# A nanobody against a thiol:disulfide interchange protein

The surface this nanobody covers centres on a largely hydrophobic strand of the target, a thiol:disulfide interchange protein from unclassified Betaproteobacteria. Around it lie helices bearing aromatic and basic side chains, another strand, and loops offering acidic groups and backbone hydrogen bonds.

Target sequence: MNAILSNPNCPYCKRFEEDLAKLDDITVYILPWAVVKPESVRQAKAVWCSKDRVKAWNDLMFRRIEPQAPTDCDNPIEKIIEFGRNLGANSTPTWFVETGERYSGAMPLEEVRKLLDGASPPKR

Starting nanobody: QVQLVESGGGLVQAGGSLRLSCAASGFETRMFRNYWYRQAPGKEREWVAAIGSMSWLQEYADSVKGRFTISRDNAKNTVYLQMNSLKPEDTAVYYCYVGIAMFYWGQGTQVTVSA

Predicted complex (target, then binder):
């Protein structure tokens, strides 16, 4: 599992990320894809502007703790939105395995495990 | 249009240093995890180093830890690989690669380390 276009106002994204965190043998890279609601943009920018972005994201997704950082730092959130749209992503979460294959929507961990085992990972 | 262009390769004696550059266009490198890979003749491509996006974590293959340093300059949209204490075993074509979501590879830059 390599990348997820994920959104803090998407319940499926929250559940999916929580489930993926139970796997201790994969690395998941979050792309805050701030579609759906205008507050998603503000939240994603505040996360990016935080000193510890990963902690700020996890607090928002799993603990409903709003990020406190300002939203006016130099950040790529608008570019991430465009990236997902240019790929043709149309749902959250949209996610990618290490072979580049794209999947739409959250899945049970058993199905995710099958797809990850079928992919040929890059070495690290 | 997305493009990755490696540069900075060359011939160097063992114990020497080189700095490789991966200039990106069409996207911002800070959006994605960036990697360096290398491939010696007749061998499989192997991972060398990675630098994260949100976490900004740097990771290295065991064979290069302590000798190589990956870094990113956001203003130049460029990822670097500083290679110190080079060994003949480091001889390879070095490729930059953008994150697992993108599947973009550069064309590679040759590094040759003479004994």
């Amino acid at each position: 599992m390599n990348a997820i276009l994920s959104n803090p106002n998407c319940p499926y994204c929250k559940r999916f990320e929580e489930d993926l965190a139970k796997l201790d043998d994969i690395t998941v890279y979050i792309l805050p894809w701030a579609v759906v609601k205008p507050e998603s943009v503000r939240q994603a920018k505040a996360v990016w502007c935080s000193k510890d972005r990963v902690k700020a994201w996890n607090d928002l997704m799993f603990r409903r703790i709003e990020p406190q950082a300002p939203t006016d730092c130099d950040n790529p959130i608008e570019k991430i939105i465009e990236f997902g749209r240019n790929l043709g992503a149309n749902s959250t979460p949209t996610w990618f395995v290490e072979t580049g294959e794209r999947y739409s929507g959250a899945m049970p961990l058993e199905e995710v495990r099958k797809l990850l085992d079928g992919a040929s990972p890059p070495k690290r | 249009q997305v493009q990755l262009v490696e540069s900075g390769g060359g011939l160097v004696q063992a114990g020497g240093s080189l700095r490789l550059s991966c200039a990106a266009s069409g996207f911002e490198t800070r959006m994605f995890r960036n990697y360096w890979y290398r491939q010696a003749p007749g061998k499989e491509r192997e991972w060398v180093a990675a630098i994260g996006s949100m976490s900004w974590l740097q990771e290295y293959a065991d064979s290069v830890k302590g000798r190589f340093t990956i870094s990113r300059d956001n203003a130049k949209n460029t990822v670097y690989l500083q290679m110190n204490s080079l060994k003949p075993e480091d001889t390879a074509v070095y490729y930059c690669y953008v994150g697992i979501a993108m599947f973009y590879w550069g064309q590679g830059t040759q590094v040759t380390v003479s004994a």

Numbering is sequential along each chain and follows no antibody scheme. All structures and binding outcomes here are computer predictions rather than measurements.

Initially, the binder's CDR1 lies against target Asp74 to Phe83 and reaches the central strand at Tyr29 and Leu31. CDR2 sits beside target Trp48 and Arg53, while CDR3 meets target Tyr29, Phe83, Phe96 and Glu98 to Gly100. Each step mutates the template, meaning the best binder so far, and is compared with it.

## The central strand and its neighbours

Step 1. For binding to the target, p.Tyr35Thr with p.Ser53Glu is predicted to be highly detrimental. In the template, CDR1 Tyr35 only grazes target Tyr29, and CDR2 Ser53 sits at the edge of target Trp48 and Arg53. The variant has no reliable docked arrangement. Losing a ring or pressing a charge against the hydrophobic strand might be responsible, but such light contacts explain little.

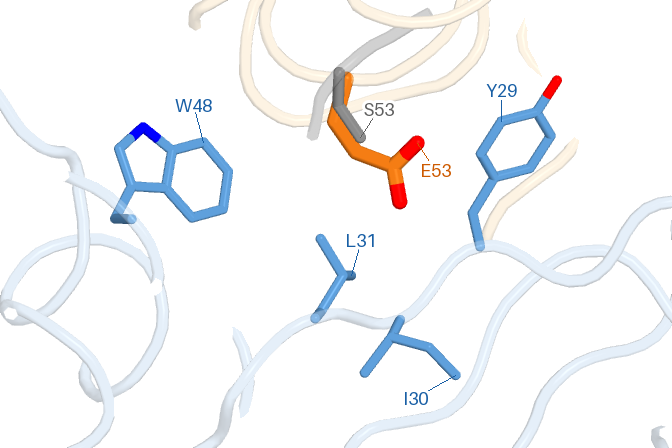
The p.Ser53Glu site near target Tyr29, Ile30, Leu31 and Trp48, with the old side chain gray, the new one orange and target residues blue. Here and below, any dashes link polar atoms that lie close in one sampled model; the text counts only contacts that most of the models share.

Step 2. With p.Ile100His, the modelled complex seems far more loosely bound. Ile100, in CDR3, rests against target Tyr29, whereas the histidine variant cannot be placed with confidence. A rigid, polar ring probably makes a poor substitute for an aliphatic chain here.

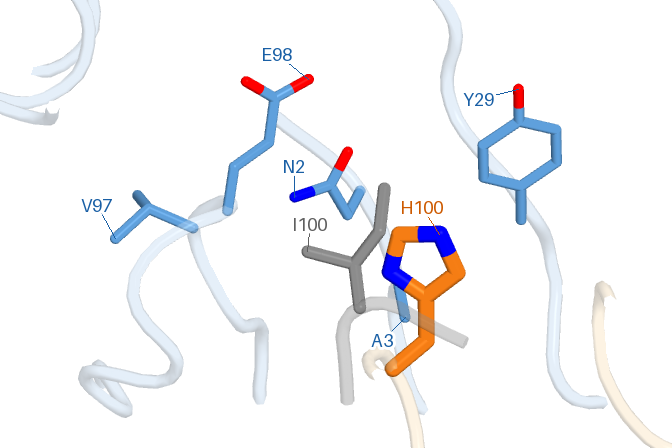
The p.Ile100His variant laid over the template's pose, near target Ala3, Tyr29 and Glu98.

Step 3. Our calculations indicate that p.Ile100Tyr with p.Ala101Leu strongly disfavors complex formation. The original CDR3 residues touch target Tyr29 and Phe96 respectively, and no dependable pose emerges once both are enlarged. Crowding is plausible, though either mutation could cause it. The starting design remains the template.

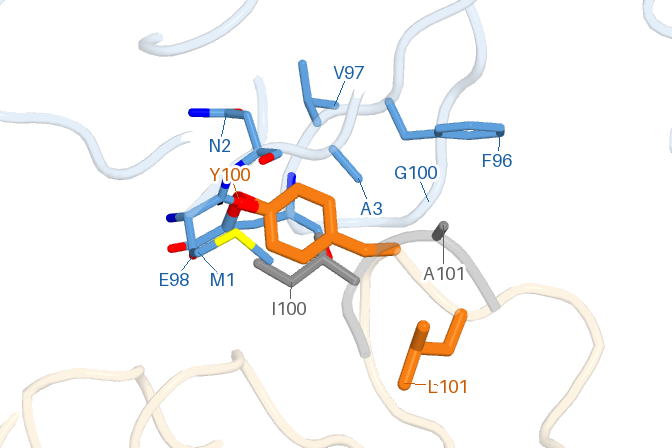
The p.Ile100Tyr and p.Ala101Leu sites near target Ala3, Phe96 and Glu98.

Step 4. The variant carrying p.Ser53Ala and p.Phe103Arg is predicted to bind more strongly than the template. In CDR3, Phe103 lay against target Glu98, Thr99 and Gly100. Arg103 still touches the last two and adds hydrogen bonds to the backbone of Glu98 and Thr99, which suggests that this loop suits a hydrogen-bond donor.

Meanwhile, Ala53 turns a glancing contact into a hydrogen bond from its own backbone to target Arg53, and binder Ile100 gains contact with target Met1 and Phe96. The credit cannot be divided, and both mutations enter the template.

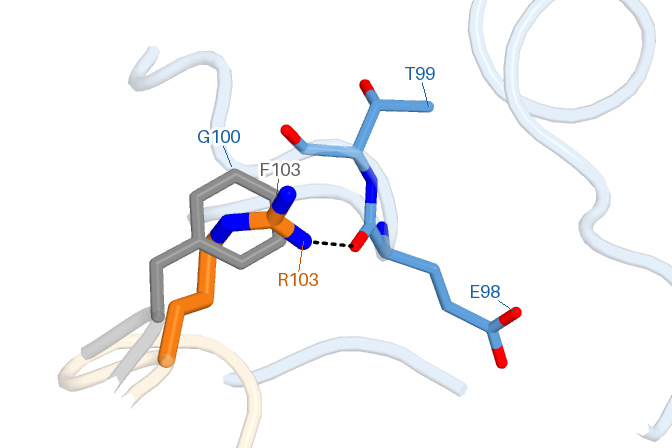
The p.Phe103Arg site beside target Glu98, Thr99 and Gly100.

## The helices and the Asp74 loop

Step 5. In silico, p.Phe32Tyr with p.Trp56Gln should lower affinity sharply. CDR1 Phe32 nestles against target Leu31 and Phe83, and CDR2 Trp56 lies against target Arg53. The variant's placement is uncertain. It may suffer from a hydroxyl in a greasy patch, from losing the ring beside the arginine, or from both.

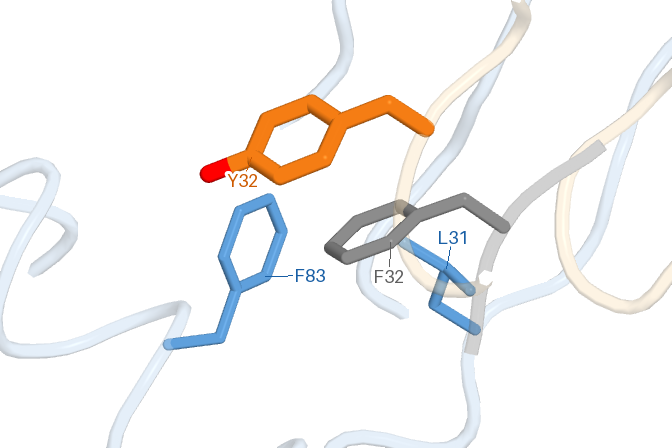
The p.Phe32Tyr site with target Leu31 and Phe83.

Step 6. The pair p.Arg30Gln and p.Glu59Ala is computed to be very detrimental to binding. CDR1 Arg30 forms a salt bridge with target Asp74, hydrogen-bonds to the backbone of Asp74 and Asn75, and lies along that loop as far as Pro76. CDR2 Glu59 merely brushes target Tyr29. No convincing complex is found for the variant. Since glutamine cannot form the salt bridge, the arginine is the likelier loss, although it is not tested alone.

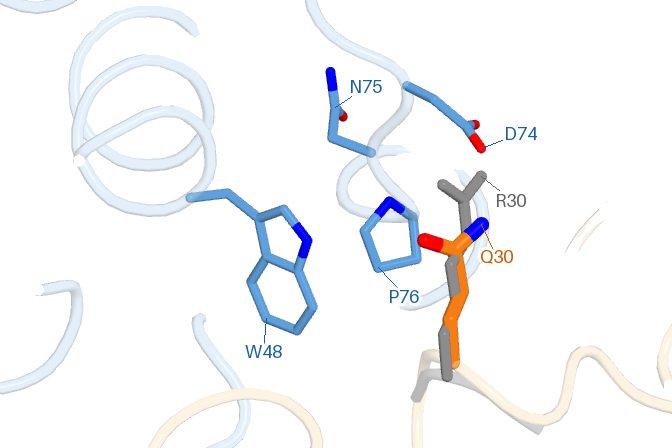
The p.Arg30Gln site near target Asp74, Asn75 and Pro76.

Step 7. With p.Glu28Thr, the predicted complex seems much more loosely bound. CDR1 Glu28 lies against target Lys79, and the threonine variant lacks a trustworthy pose. A short, neutral side chain presumably cannot replace the reach and negative charge of glutamate beside a lysine.

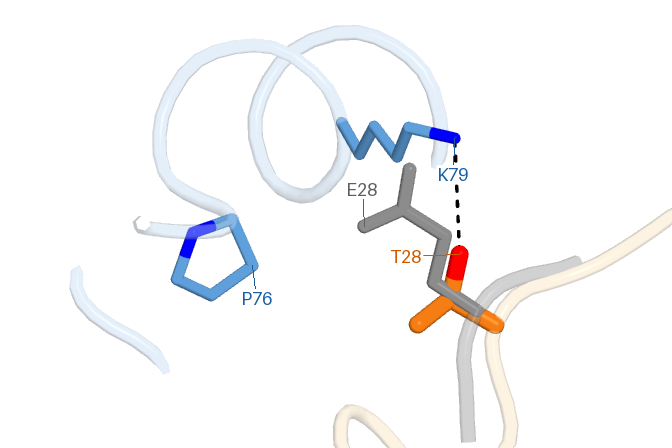
The p.Glu28Thr site near target Pro76 and Lys79.

Step 8. Calculations indicate that p.Arg30Asp with p.Trp56Asp heavily disfavors complex formation. The binder gives up the arginine that grips the target's Asp74 loop and the ring that covers target Arg53, and no clear binding mode remains. Asp30 could repel target Asp74, and any attraction between Asp56 and target Arg53 appears insufficient to compensate.

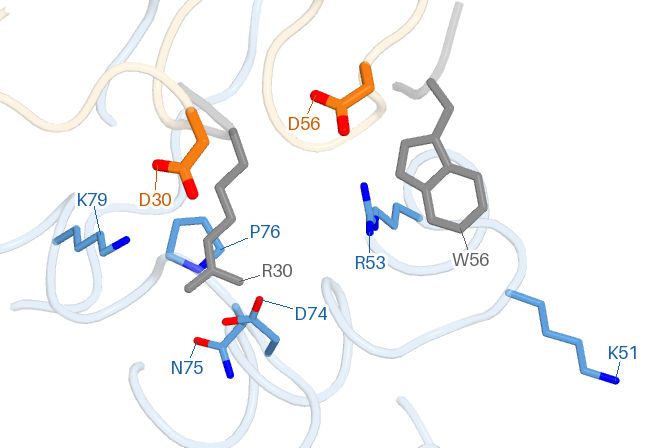
The p.Arg30Asp and p.Trp56Asp sites with target Arg53, Asp74, Asn75 and Pro76.

Step 9. For the variant with p.Met54Tyr and p.Arg103Asp, predicted binding is far weaker than the template's. CDR2 Met54 fits among target Ile30, Pro32, Trp48, Arg53 and Trp57, while Arg103 donates hydrogen bonds to the target's Glu98 loop. The variant does not dock convincingly. Tyrosine may be too rigid for the pocket, and aspartate cannot donate those bonds. The template is still the design from step 4.

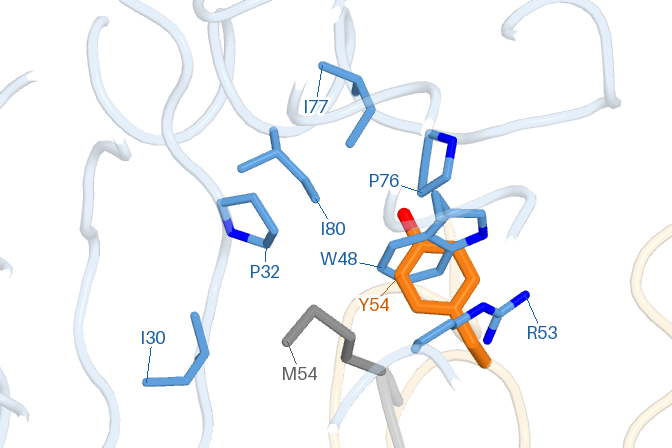
The p.Met54Tyr variant laid over the template's pose, among target Ile30, Pro32, Trp48 and Arg53.

## CDR2 beside target Trp48 and Arg53

Step 10. In silico, p.Ala53His with p.Trp56Tyr should raise affinity. Ala53 offered only its backbone hydrogen bond to target Arg53. His53 keeps that bond, settles against target Tyr29 and Trp48, and hydrogen-bonds to the backbone of target Ile30. Tyr56 lies against target Arg53 as the tryptophan did, and adds a hydrogen bond to it.

Both rings combine packing with polar contact, which may outweigh binder Met54 losing touch with target Ile30. The pair is carried forward.

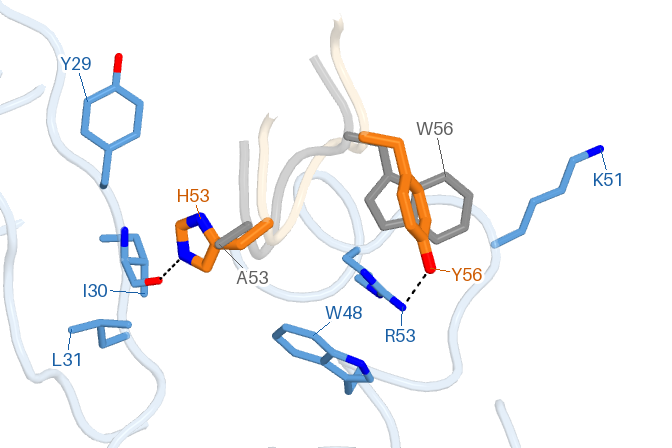
The p.Ala53His and p.Trp56Tyr sites with target Tyr29, Ile30, Trp48 and Arg53.

Step 11. For binding, p.His53Ala with p.Ser55Arg is predicted to be detrimental. Ala53 retains the backbone bond to target Arg53 but gives up the histidine's contacts with target Tyr29, Ile30 and Trp48. Arg55 leans on target Val54, which Ser55 only skimmed, and binder Met54 regains target Ile30. The result is consistent with a useful role for His53, though a new positive charge near target Arg53 could also hurt. The template keeps His53 and Ser55.

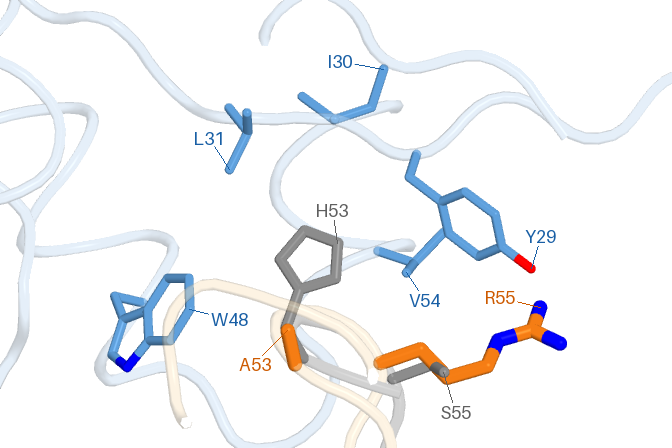
The p.His53Ala and p.Ser55Arg sites with target Tyr29, Ile30, Trp48 and Val54.

## Hydrophobic contacts across the three CDRs

Step 12. With p.Arg30Val and p.Phe32Met, the computed complex seems far more loosely bound, and its geometry is uncertain. Valine cannot reproduce the salt bridge and hydrogen bonds of Arg30 at the target's Asp74 loop. Methionine is hydrophobic but lacks the flat face that Phe32 presents to target Leu31 and Phe83. Either loss could matter.

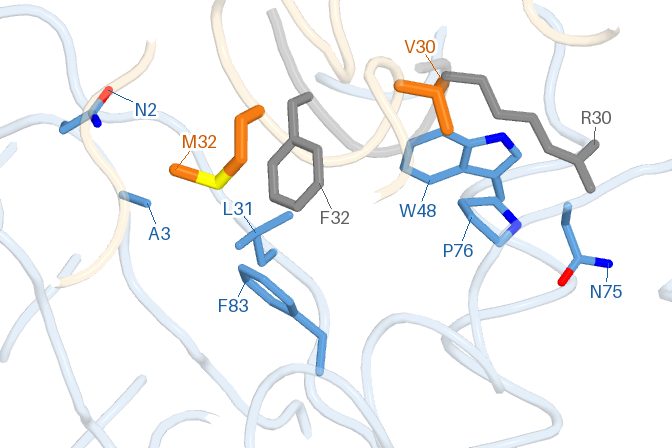
The p.Arg30Val and p.Phe32Met sites near target Leu31, Asn75, Pro76 and Phe83.

Step 13. Our calculations indicate that p.Ile100Met favors complex formation. In the current template, Ile100 touches target Met1, Asn2, Phe96 and Glu98. Met100 instead reaches target Ala3, Tyr29 and Leu31, and binder Met54 recovers its contact with target Ile30. A flexible, unbranched chain seems able to settle onto this hydrophobic strand surface, where the rings of steps 2 and 3 may not fit. Met100 joins the template.

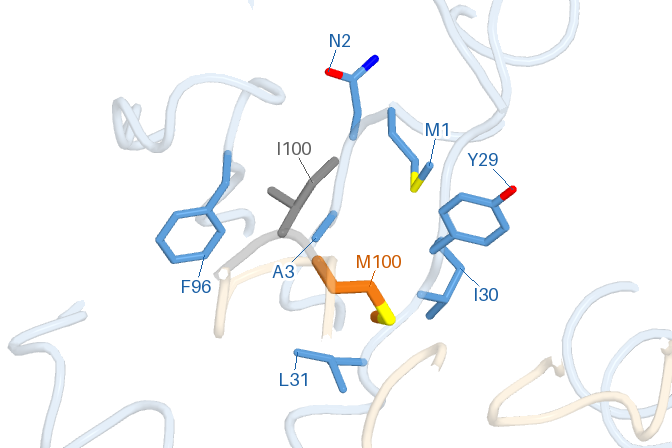
The p.Ile100Met site with target Met1, Ala3, Tyr29, Leu31 and Phe96.

Step 14. The variant combining p.Met31Tyr and p.Met54Ser is expected to bind much more weakly than the template. CDR1 Met31 fits among target Pro76, Lys79, Ile80 and Phe83, and Met54 among target Ile30, Pro32, Trp48 and Arg53. With both replaced, no credible pose is found. Tyrosine might overfill the first site while serine leaves the second largely empty.

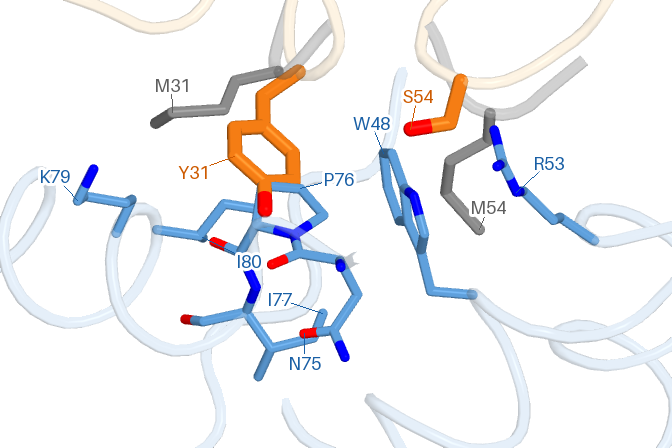
The p.Met31Tyr and p.Met54Ser variant laid over the template's pose, near target Trp48, Arg53, Pro76, Lys79 and Ile80.

Step 15. In silico, p.Met54Ala should lower affinity greatly. Ala54 touches target Arg53 and hydrogen-bonds to it through the backbone, but the methionine's contacts with target Ile30, Pro32 and Trp48 disappear. This mutation isolates position 54, and it suggests that filling the hydrophobic pocket is worth much more than the new bond.

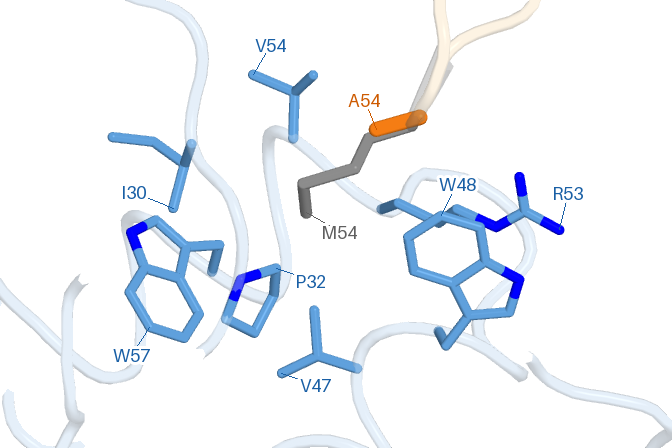
The p.Met54Ala site among target Ile30, Pro32, Trp48, Arg53 and Trp57.

Step 16. Together, p.Met31Tyr and p.Phe32Met are predicted to be severely detrimental to binding. The original residues flank target Phe83, with Met31 also reaching target Ile80 and Phe32 reaching target Leu31. The variant cannot be positioned reliably. It still offers one ring and one methionine, so the shape at each position probably matters more than overall composition. The template is unchanged.

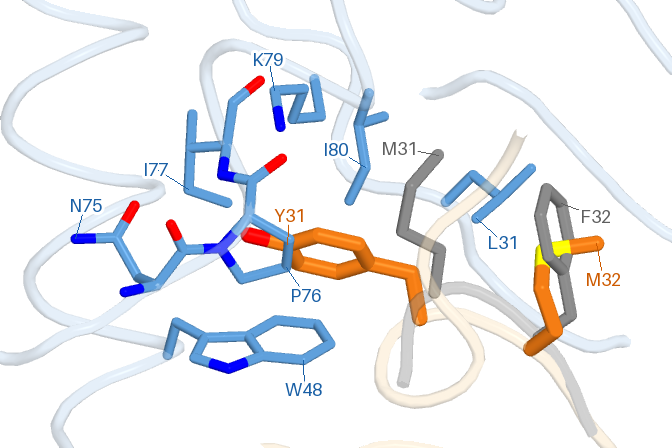
The p.Met31Tyr and p.Phe32Met variant laid over the template's pose, near target Leu31, Pro76, Lys79 and Ile80.

## What the target asks of a binder

The best design is that of step 13, which differs from the start by p.Ser53His, p.Trp56Tyr, p.Ile100Met and p.Phe103Arg. Its predicted binding is far better than the starting design's, and its interface is modelled with confidence.

Final nanobody: QVQLVESGGGLVQAGGSLRLSCAASGFETRMFRNYWYRQAPGKEREWVAAIGHMSYLQEYADSVKGRFTISRDNAKNTVYLQMNSLKPEDTAVYYCYVGMAMRYWGQGTQVTVSA

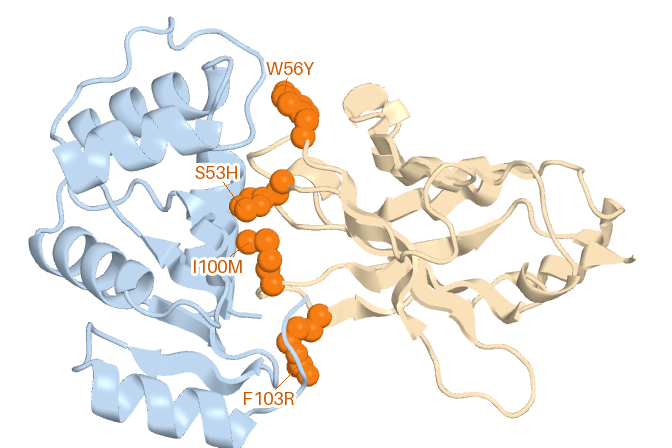
The final complex, with the target pale blue, the binder pale orange and side chains that differ from the start as orange spheres.

The predictions favor flexible hydrophobic side chains at the core: binder Met54 in the pocket by target Ile30, Pro32 and Trp48, and binder Met100 on target Ala3, Tyr29 and Leu31. Single mutations support both. Binder Met31 and Phe32 appear to suit the patch around target Phe83, though they were changed only in pairs.

Around that core, the predictions favor complementary charges and hydrogen bonds. Binder Glu28 forms a salt bridge with target Lys79 in the final model, Arg30 pairs with target Asp74, and Arg103 bonds to the backbone of target Glu98 and Thr99. Polar rings suit binder positions 53 and 56, with histidine against the central strand and tyrosine against target Arg53. Of these five positions, only 28 was tested alone.

The clearest things to avoid, by these predictions, are shortening Met54, placing histidine at 100 and replacing Glu28 with threonine. Paired mutations also caution against removing Arg30, reshaping positions 31 and 32, putting tyrosine at 54 or 100, and introducing acids at 53, 56 or 103.